# Fitting a nanobody to an integrase DNA-binding domain protein

The surface this nanobody covers is a stretch of strands and neighbouring loops, where positively charged side chains stand among small polar ones. It belongs to an integrase DNA-binding domain-containing protein from an uncultured Oscillibacter species, and the sequence shown may be a single domain.

Target sequence: MPDKRKDSKGRTLRNDETQQPDGRYKFRYTYENGERRTVYSWKLVATDKLKDGQRGQESLREKEKRILKDLDGHIKTKRGESYS

Starting nanobody: QVQLQESGGGLVQPGGSLRLSCAASGFTVSDNHMRWYRQAPGEEREFVAFIRKYSGRTNYADSVKGRFTISRDNGKNTLYLQMNSLKPEDTAVYFCVADLYGDRDSWGQGTQVTVSS

Structure prediction before any mutation:
């Protein structure tokens, strides 16, 4: 079985999630024409604590839920924005 | 180990057809977004076709819509590109691509398609 990727706290990352060298979590997703987009957060889940000096952010997995719901809802949108 | 092996390329006259195959190992094709890209000499890689993981919804570059069809056979763990009404501008190396972990993709070695009279 392939090894599961883990974050710096030993938590299993989903296939489209990566933890960056600076500690931020990254989620990559795909629009209808194959175009990829990325969003970032210092938090994987809502209950994660931020370090001093980091701005408060919606967690990565909260952003994922919204993004995937929008894609499943068949919303044809070229927003032109990246979430971060 | 993740591996992708393309086949089915060759020389064909304009208006002809080819079916490209991409045999996958080390992962399940239907569990991943899969793509075809192509690259002509001196050009950047160009998106050709996409099939969405699980649902199998598809999308195509405008230049190939109506002529090319991406599909998969889960029993053979294989991705296909049916190319009809081929034009000289379709000449390129065609790559099978799997959207795997994080922002890292797995690419095949490519198969040459040449459309020439």
């Amino acid at each position: 079985m392939p090894d599961k990727r883990k974050d710096s706290k030993g938590r299993t990352l989903r296939n489209d999630e990566t933890q960056q060298p600076d500690g931020r979590y990254k989620f990559r997703y795909t629009y209808e024409n194959g175009e990829r987009r990325t969003v970032y957060s210092w938090k994987l889940v809502a209950t994660d604590k931020l370090k001093d000096g980091q701005r408060g952010q919606e967690s990565l997995r909260e952003k994922e839920k919204r993004i995937l719901k929008d894609l499943d809802g068949h919303i044809k949108t070229k927003r032109g924005e990246s979430y971060s | 180990q993740v591996q992708l092996q393309e086949s089915g390329g060759g020389l064909v006259q304009p208006g002809g057809s080819l079916r490209l195959s991409c045999a996958a190992s080390g992962f399940t094709v239907s569990d991943n977004h899969m793509r075809w890209y192509r690259q002509a000499p001196g050009e950047e890689r160009e998106f050709v076709a996409f099939i969405r993981k699980y649902s199998g919804r598809t999308n195509y570059a405008d230049s190939v819509k109506g002529r090319f069809t991406i599909s998969r056979d889960n029993g053979k763990n294989t991705l296909y590109l049916q190319m009809n009404s081929l034009k000289p501008e379709d000449t390129a190396v065609y790559f099978c691509v799997a959207d795997l972990y994080g922002d890292r993709d797995s690419w095949g070695q490519g198969t040459q398609v040449t459309v020439s009279s």

All structures and outcomes here are computed predictions, and none comes from an experiment. Residues are numbered sequentially along each chain, without an antibody numbering scheme. Every mutation is in the binder, and each mutant is built from and compared with the incumbent, the best design so far.

## 1. What happens with serine in place of Phe50 and lysine in place of Gly102?

The modelled interface deteriorates. In the incumbent, Phe50 in CDR2 rests against target Thr30 and Gly34, while the backbone of Gly102 in CDR3 hydrogen-bonds to target Asn15 and Arg28. The mutant cannot be placed reliably. Lost aromatic packing or added positive charge near target Arg28 could be responsible.

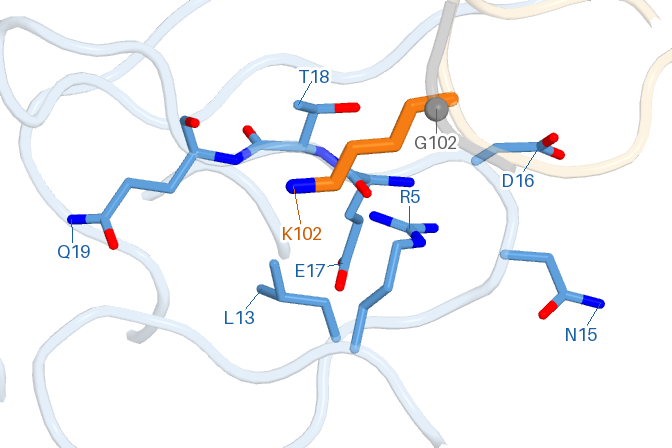
Lysine in place of Gly102, overlaid on the incumbent's pose, with the old residue gray, the new orange, and target residues including Asn15 and Asp16 blue. In every panel, a dashed line is a polar contact in that particular model; some don't hold up in repeat predictions, and the text doesn't count them.

## 2. How does the binder fare with glutamate in place of Lys53, lysine in place of Arg57, aspartate in place of Gly102 and threonine in place of Asp103?

Its modelled interface deteriorates, leaving the pose uncertain. The two CDR2 residues, Lys53 and Arg57, have little contact to lose. Binder Asp103, however, forms a salt bridge with target Lys26 that neutral threonine cannot reproduce.

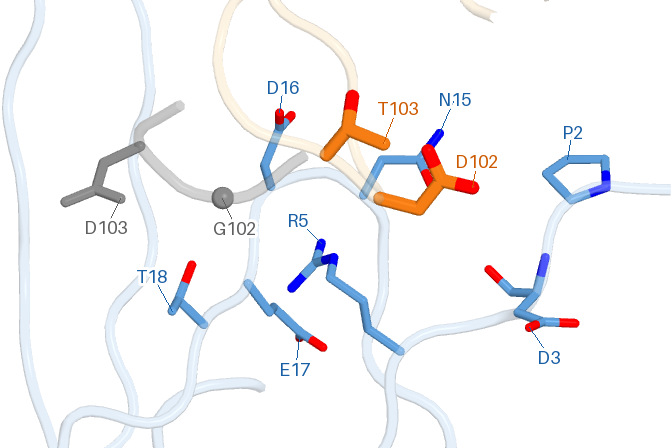
Threonine in place of Asp103 and aspartate in place of Gly102, overlaid on the incumbent's pose near target Asn15, Asp16 and Thr18.

## 3. What follows from serine in place of Arg35, tyrosine in place of Asn59, aspartate in place of Tyr101 and leucine in place of Asp103?

The modelled interface deteriorates, and no dependable pose emerges. All four original residues touch the target, including Arg35 in CDR1, which hydrogen-bonds to target Thr30 and Gly34. Serine may be too short to do likewise, and leucine offers target Lys26 no opposite charge.

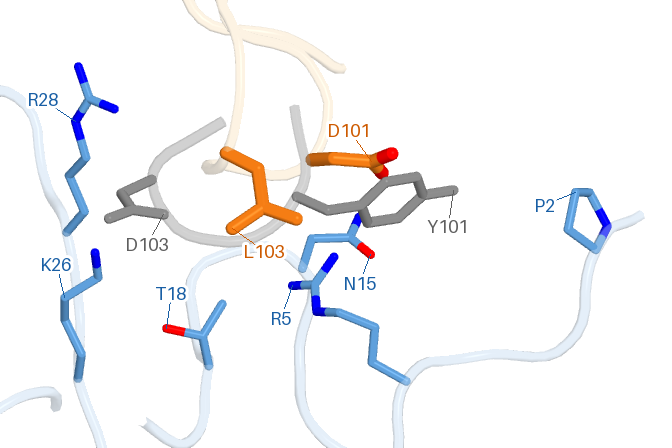
Leucine in place of Asp103 and aspartate in place of Tyr101, with target Asn15, Lys26 and Arg28.

## 4. What about asparagine in place of His33, tyrosine in place of Phe50, and tryptophan in place of both Tyr101 and Asp105?

Here the modelled interface deteriorates. The incumbent's Asp105, in CDR3, pairs with target Arg28 and Arg36. Trading that charge for a bulky ring is plausibly costly, though the mutant's own contacts are unresolved.

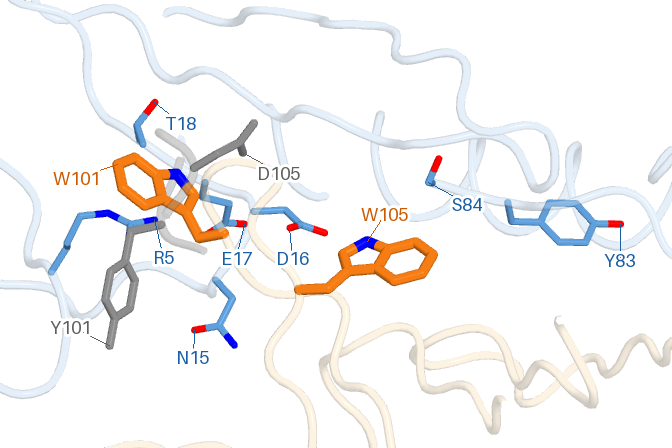
Tryptophan in place of Tyr101 and Asp105, with target Arg5, Asn15 and Tyr83.

## 5. What comes of glycine in place of Lys53, tyrosine in place of Asn59, proline in place of Leu100 and serine in place of Asp105?

The result is a deterioration of the modelled interface, with no trustworthy placement. Serine cannot keep the salt bridges of binder Asp105, and proline may constrain CDR3 awkwardly, but neither mutation is tested alone.

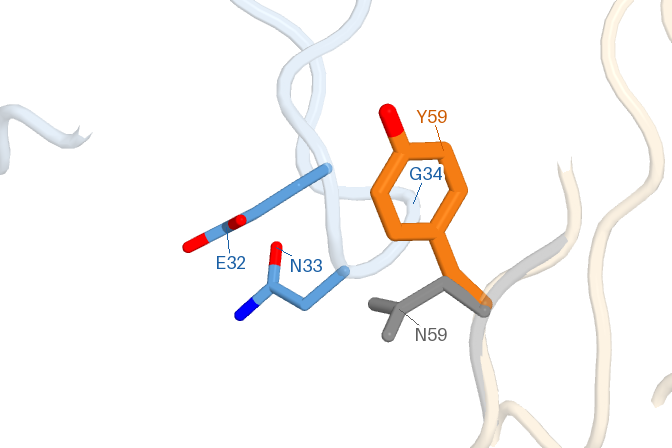
Tyrosine in place of Asn59, overlaid on the incumbent's pose beside target Glu32, Asn33 and Gly34.

## 6. What is the effect of tyrosine in place of both Asn32 and Arg52, glycine in place of Tyr54 and tryptophan in place of Asp99?

The modelled interface deteriorates. In the incumbent, Arg52 hydrogen-bonds to the backbone of target Thr30, and Asp99 pairs with target Arg36. The other two positions make no lasting contact, so losing these charged residues is the likelier cause, although the new pose is unclear.

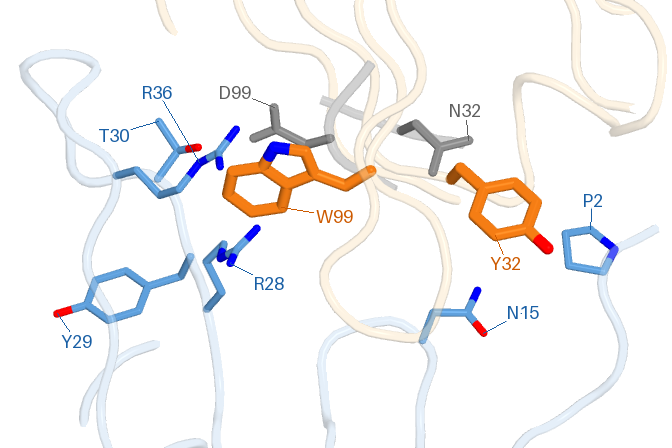
Tryptophan in place of Asp99 and tyrosine in place of Asn32, with target Asn15, Arg28 and Arg36.

## 7. How do asparagine in place of Arg35 and arginine in place of Lys53 work out?

With this pair the modelled interface deteriorates, and the binder finds no settled position. Removing binder Arg35 should ease repulsion from target Arg36, but the shorter asparagine may fail to preserve its packing and hydrogen bonds.

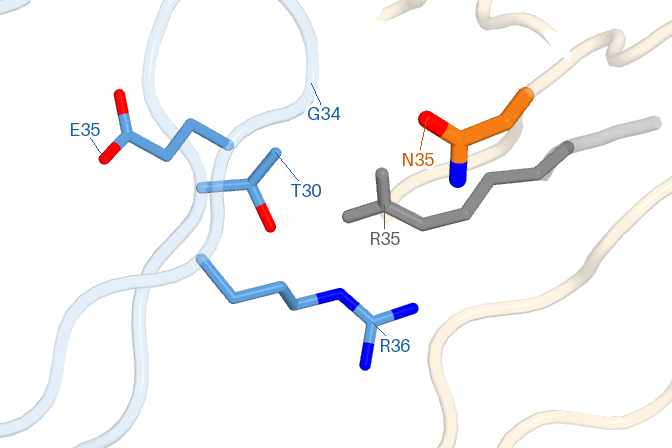
Asparagine in place of Arg35, with target Thr30, Gly34 and Arg36.

## 8. What happens with glutamate in place of Arg57 and aspartate in place of Gly102?

The modelled interface deteriorates, so the starting design remains the incumbent. Binder Arg57 has no consistent partner, whereas Gly102 bonds backbone to backbone with target Asn15. Aspartate there might be repelled by target Asp16 and Glu17, but no reliable pose confirms this.

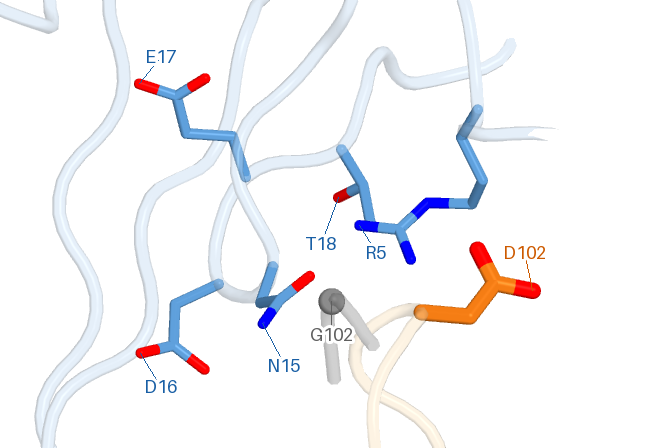
Aspartate in place of Gly102, with target Asn15, Asp16 and Glu17.

## 9. What follows from tyrosine in place of both Arg35 and Leu100, asparagine in place of Asp103 and lysine in place of Arg104?

The modelled interface improves, and all four mutations are carried forward. Binder Tyr35 keeps the hydrogen bond to target Gly34 and lies against target Arg36 without a like charge, which plausibly helps. Binder Tyr100 meets target Pro2, and binder Asp99 gains a salt bridge to target Arg28.

There are trades, too. Binder Asn103 gives up target Lys26 for contact with Arg5 and Thr18, and binder Gly102 loses its bond to target Asn15. Position 104 stays marginal.

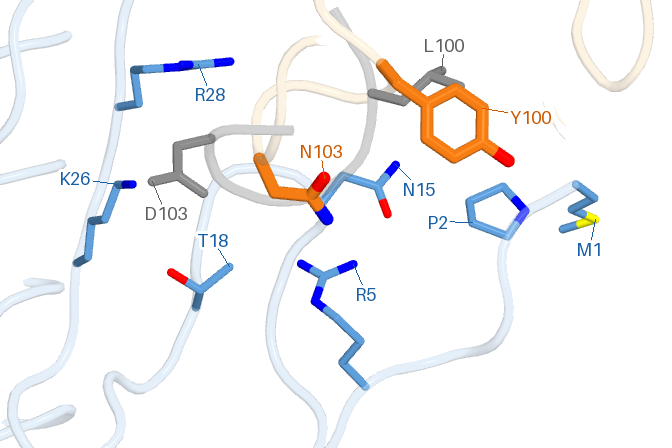
Asparagine in place of Asp103 and tyrosine in place of Leu100, with target Pro2, Arg5 and Thr18.

## 10. What about isoleucine in place of Tyr35, serine in place of both Asp99 and Tyr101, and valine in place of Asn103?

The modelled interface deteriorates sharply, with no credible pose. These mutations remove the hydroxyl that can bond to target Gly34, the acid paired with target Arg28 and Arg36, and the ring against target Pro2 and Asn15. The losses probably add up.

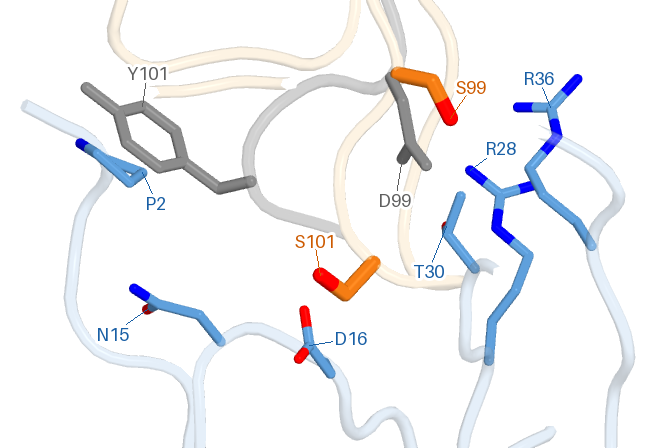
Serine in place of Tyr101 and Asp99, overlaid on the incumbent's pose near target Pro2, Arg28 and Arg36.

## 11. What comes of leucine in place of Tyr100 and proline in place of Gly102?

This mutant's modelled interface deteriorates, and its contacts cannot be assigned. It gives up the ring that meets target Pro2, while proline stiffens CDR3 where glycine only grazes the target. Either could unsettle this incumbent's loop.

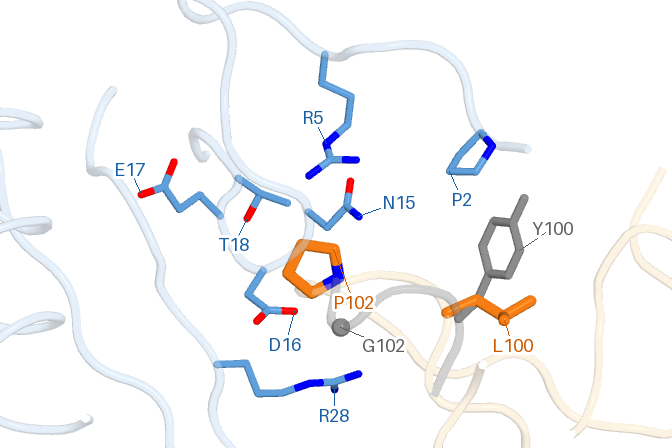
Proline in place of Gly102 and leucine in place of Tyr100, overlaid on the incumbent's pose near target Pro2, Asn15 and Arg28.

## 12. How does the binder fare with glutamine in place of Asp99 and aspartate in place of Asn103?

The modelled interface improves greatly, making this mutant the incumbent. Binder Gln99 exchanges the old salt bridges for contact with target Asp16 and a hydrogen bond to the backbone of target Arg28. Binder Asp103 recovers the salt bridge to target Lys26.

The pose also shifts: binder Asn32 and His33 now bond to target Asn15 and Asp16 respectively, while binder Tyr35 leaves target Gly34. The negative charge may be better placed, but the two mutations' effects cannot be separated.

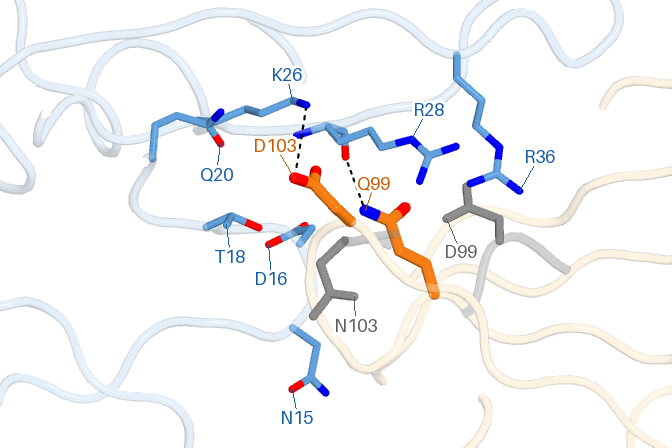
Aspartate in place of Asn103 and glutamine in place of Asp99, with target Asp16, Lys26 and Arg28.

## 13. What is the effect of tyrosine in place of Asn32, aspartate in place of His33, leucine in place of Tyr100 and proline in place of Gly102?

A large improvement in the modelled interface follows, and all four are kept. Binder Pro102 sacrifices glycine's backbone bond to target Asn15 but nestles against Asp16, Glu17, Thr18 and Arg28. Binder Tyr32 trades a hydrogen bond for packing against target Pro2 and Asn15, and nearby CDR1 residues engage target Met1 and Pro2. Binder Asp33 and Leu100 make only glancing contact.

The same leucine and proline fare poorly in mutant 11, so their value seems to depend on the shifted pose or the accompanying CDR1 mutations.

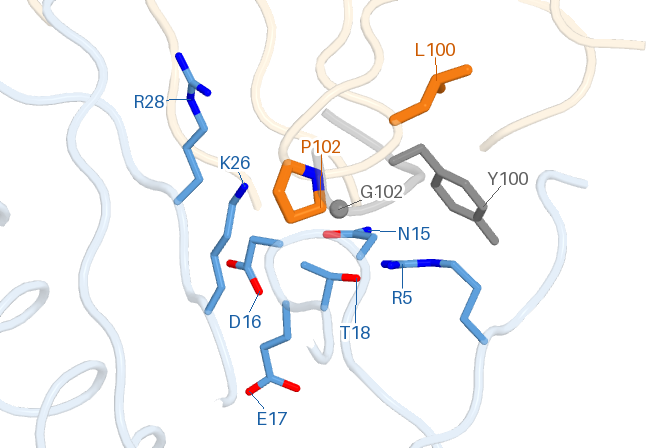
Proline in place of Gly102 and leucine in place of Tyr100, with target Asp16, Glu17, Thr18 and Arg28.

## 14. What happens with isoleucine in place of both Ser55 and Asp103, alanine in place of Arg57 and leucine in place of Pro102?

The modelled interface deteriorates markedly. Binder positions 55 and 57 lose their hydrogen bonds to target Asp72, and position 103 loses its salt bridges to target Lys26 and Arg28. Binder Leu102 regains the backbone bond to target Asn15 but packs less widely than proline. Hydrophobic side chains appear to be poor substitutes for the polar ones here.

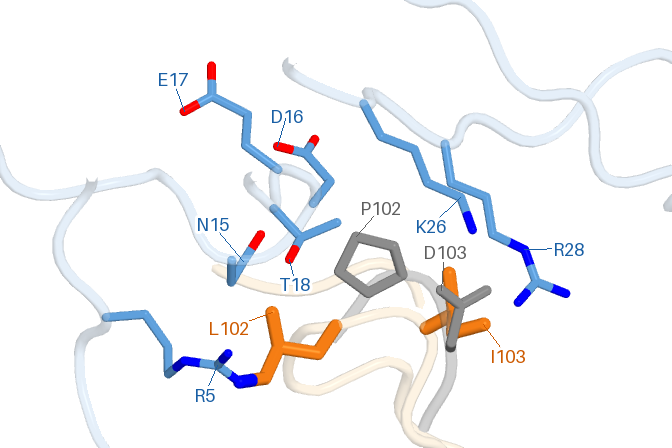
Leucine in place of Pro102 and isoleucine in place of Asp103, with target Asn15, Thr18, Lys26 and Arg28.

## 15. How do glutamate in place of Phe50 and isoleucine in place of Leu100 work out?

Together they make the modelled interface deteriorate severely. Local contacts do not explain this: binder Glu50 still touches target Thr30, and binder Ile100 meets target Pro2. Elsewhere, binder Tyr35, Arg52 and Lys53 lose hydrogen bonds, suggesting that the phenylalanine ring may support its neighbours.

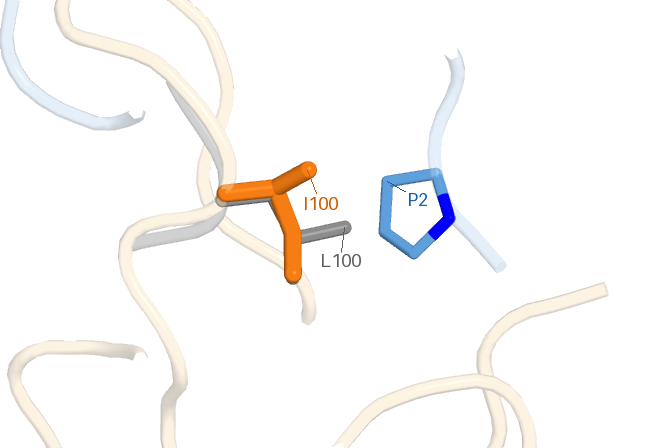
Isoleucine in place of Leu100, with target Pro2.

## 16. What about arginine in place of Tyr35 and tyrosine in place of Arg52?

The modelled interface deteriorates steeply. Binder Arg35 keeps a bond to target Thr30 but brings positive charge back beside target Arg36. The incumbent's Arg52 bonds to target Thr30, lies along the helical Leu68 and Leu71, and pairs with Asp72, whereas tyrosine merely brushes that aspartate. Both mutations probably spoil the charge match.

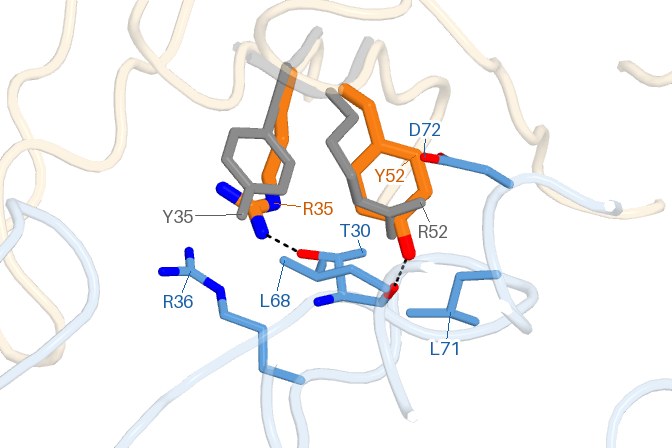
Tyrosine in place of Arg52 and arginine in place of Tyr35, with target Thr30, Arg36, Leu68, Leu71 and Asp72.

## 17. What follows from tryptophan in place of Phe27, histidine in place of both Tyr32 and Leu100, and valine in place of Tyr101?

The modelled interface deteriorates greatly. Binder Trp27 and Val101 both lose contact with target Pro2, and valine cannot make tyrosine's hydrogen bond to the backbone of target Asp3. The histidines add contacts with target Met1, Pro2 and Asn15, apparently without compensating.

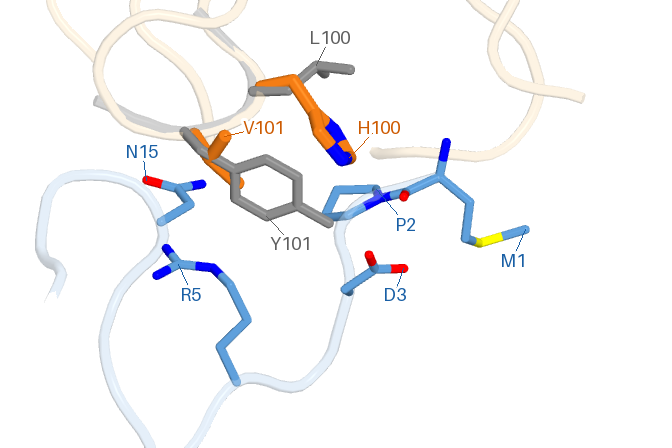
Valine in place of Tyr101 and histidine in place of Leu100, with target Met1, Pro2, Asp3 and Arg5.

## Which design comes out ahead?

Mutant 13 is the overall best, with a confidently modelled interface that is much improved over the start.

Its sequence: QVQLQESGGGLVQPGGSLRLSCAASGFTVSDYDMYWYRQAPGEEREFVAFIRKYSGRTNYADSVKGRFTISRDNGKNTLYLQMNSLKPEDTAVYFCVAQLYPDKDSWGQGTQVTVSS

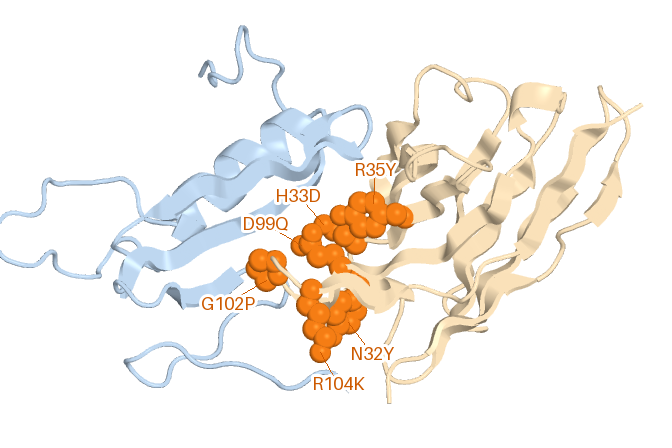
The whole final complex, with the target pale blue, the binder pale orange and side chains that differ from the start as orange spheres.

## What does this target want from a binder?

The predictions favor charges matched patch by patch. Acidic binder Asp103 and Asp105 face target Lys26, Arg28 and Arg36, while basic binder Arg52 and Lys53 face target Asp72 and Asp16. Neutral hydrogen-bonding side chains suit other positions: binder Tyr35 and Gln99 beside target Arg36, and binder Ser55 beside target Asp72.

They also favor rings for packing, with binder Phe27, Tyr32 and Tyr101 around target Pro2, and binder Phe50 against target Thr30. Proline suits binder position 102 in the final pose, though not in every setting.

The predictions argue against positive charge at binder position 35, an acid at 50, hydrophobic replacements at 55 or 103, and small side chains at 101. Because every mutant combines mutations, these preferences are inferences about residues working together.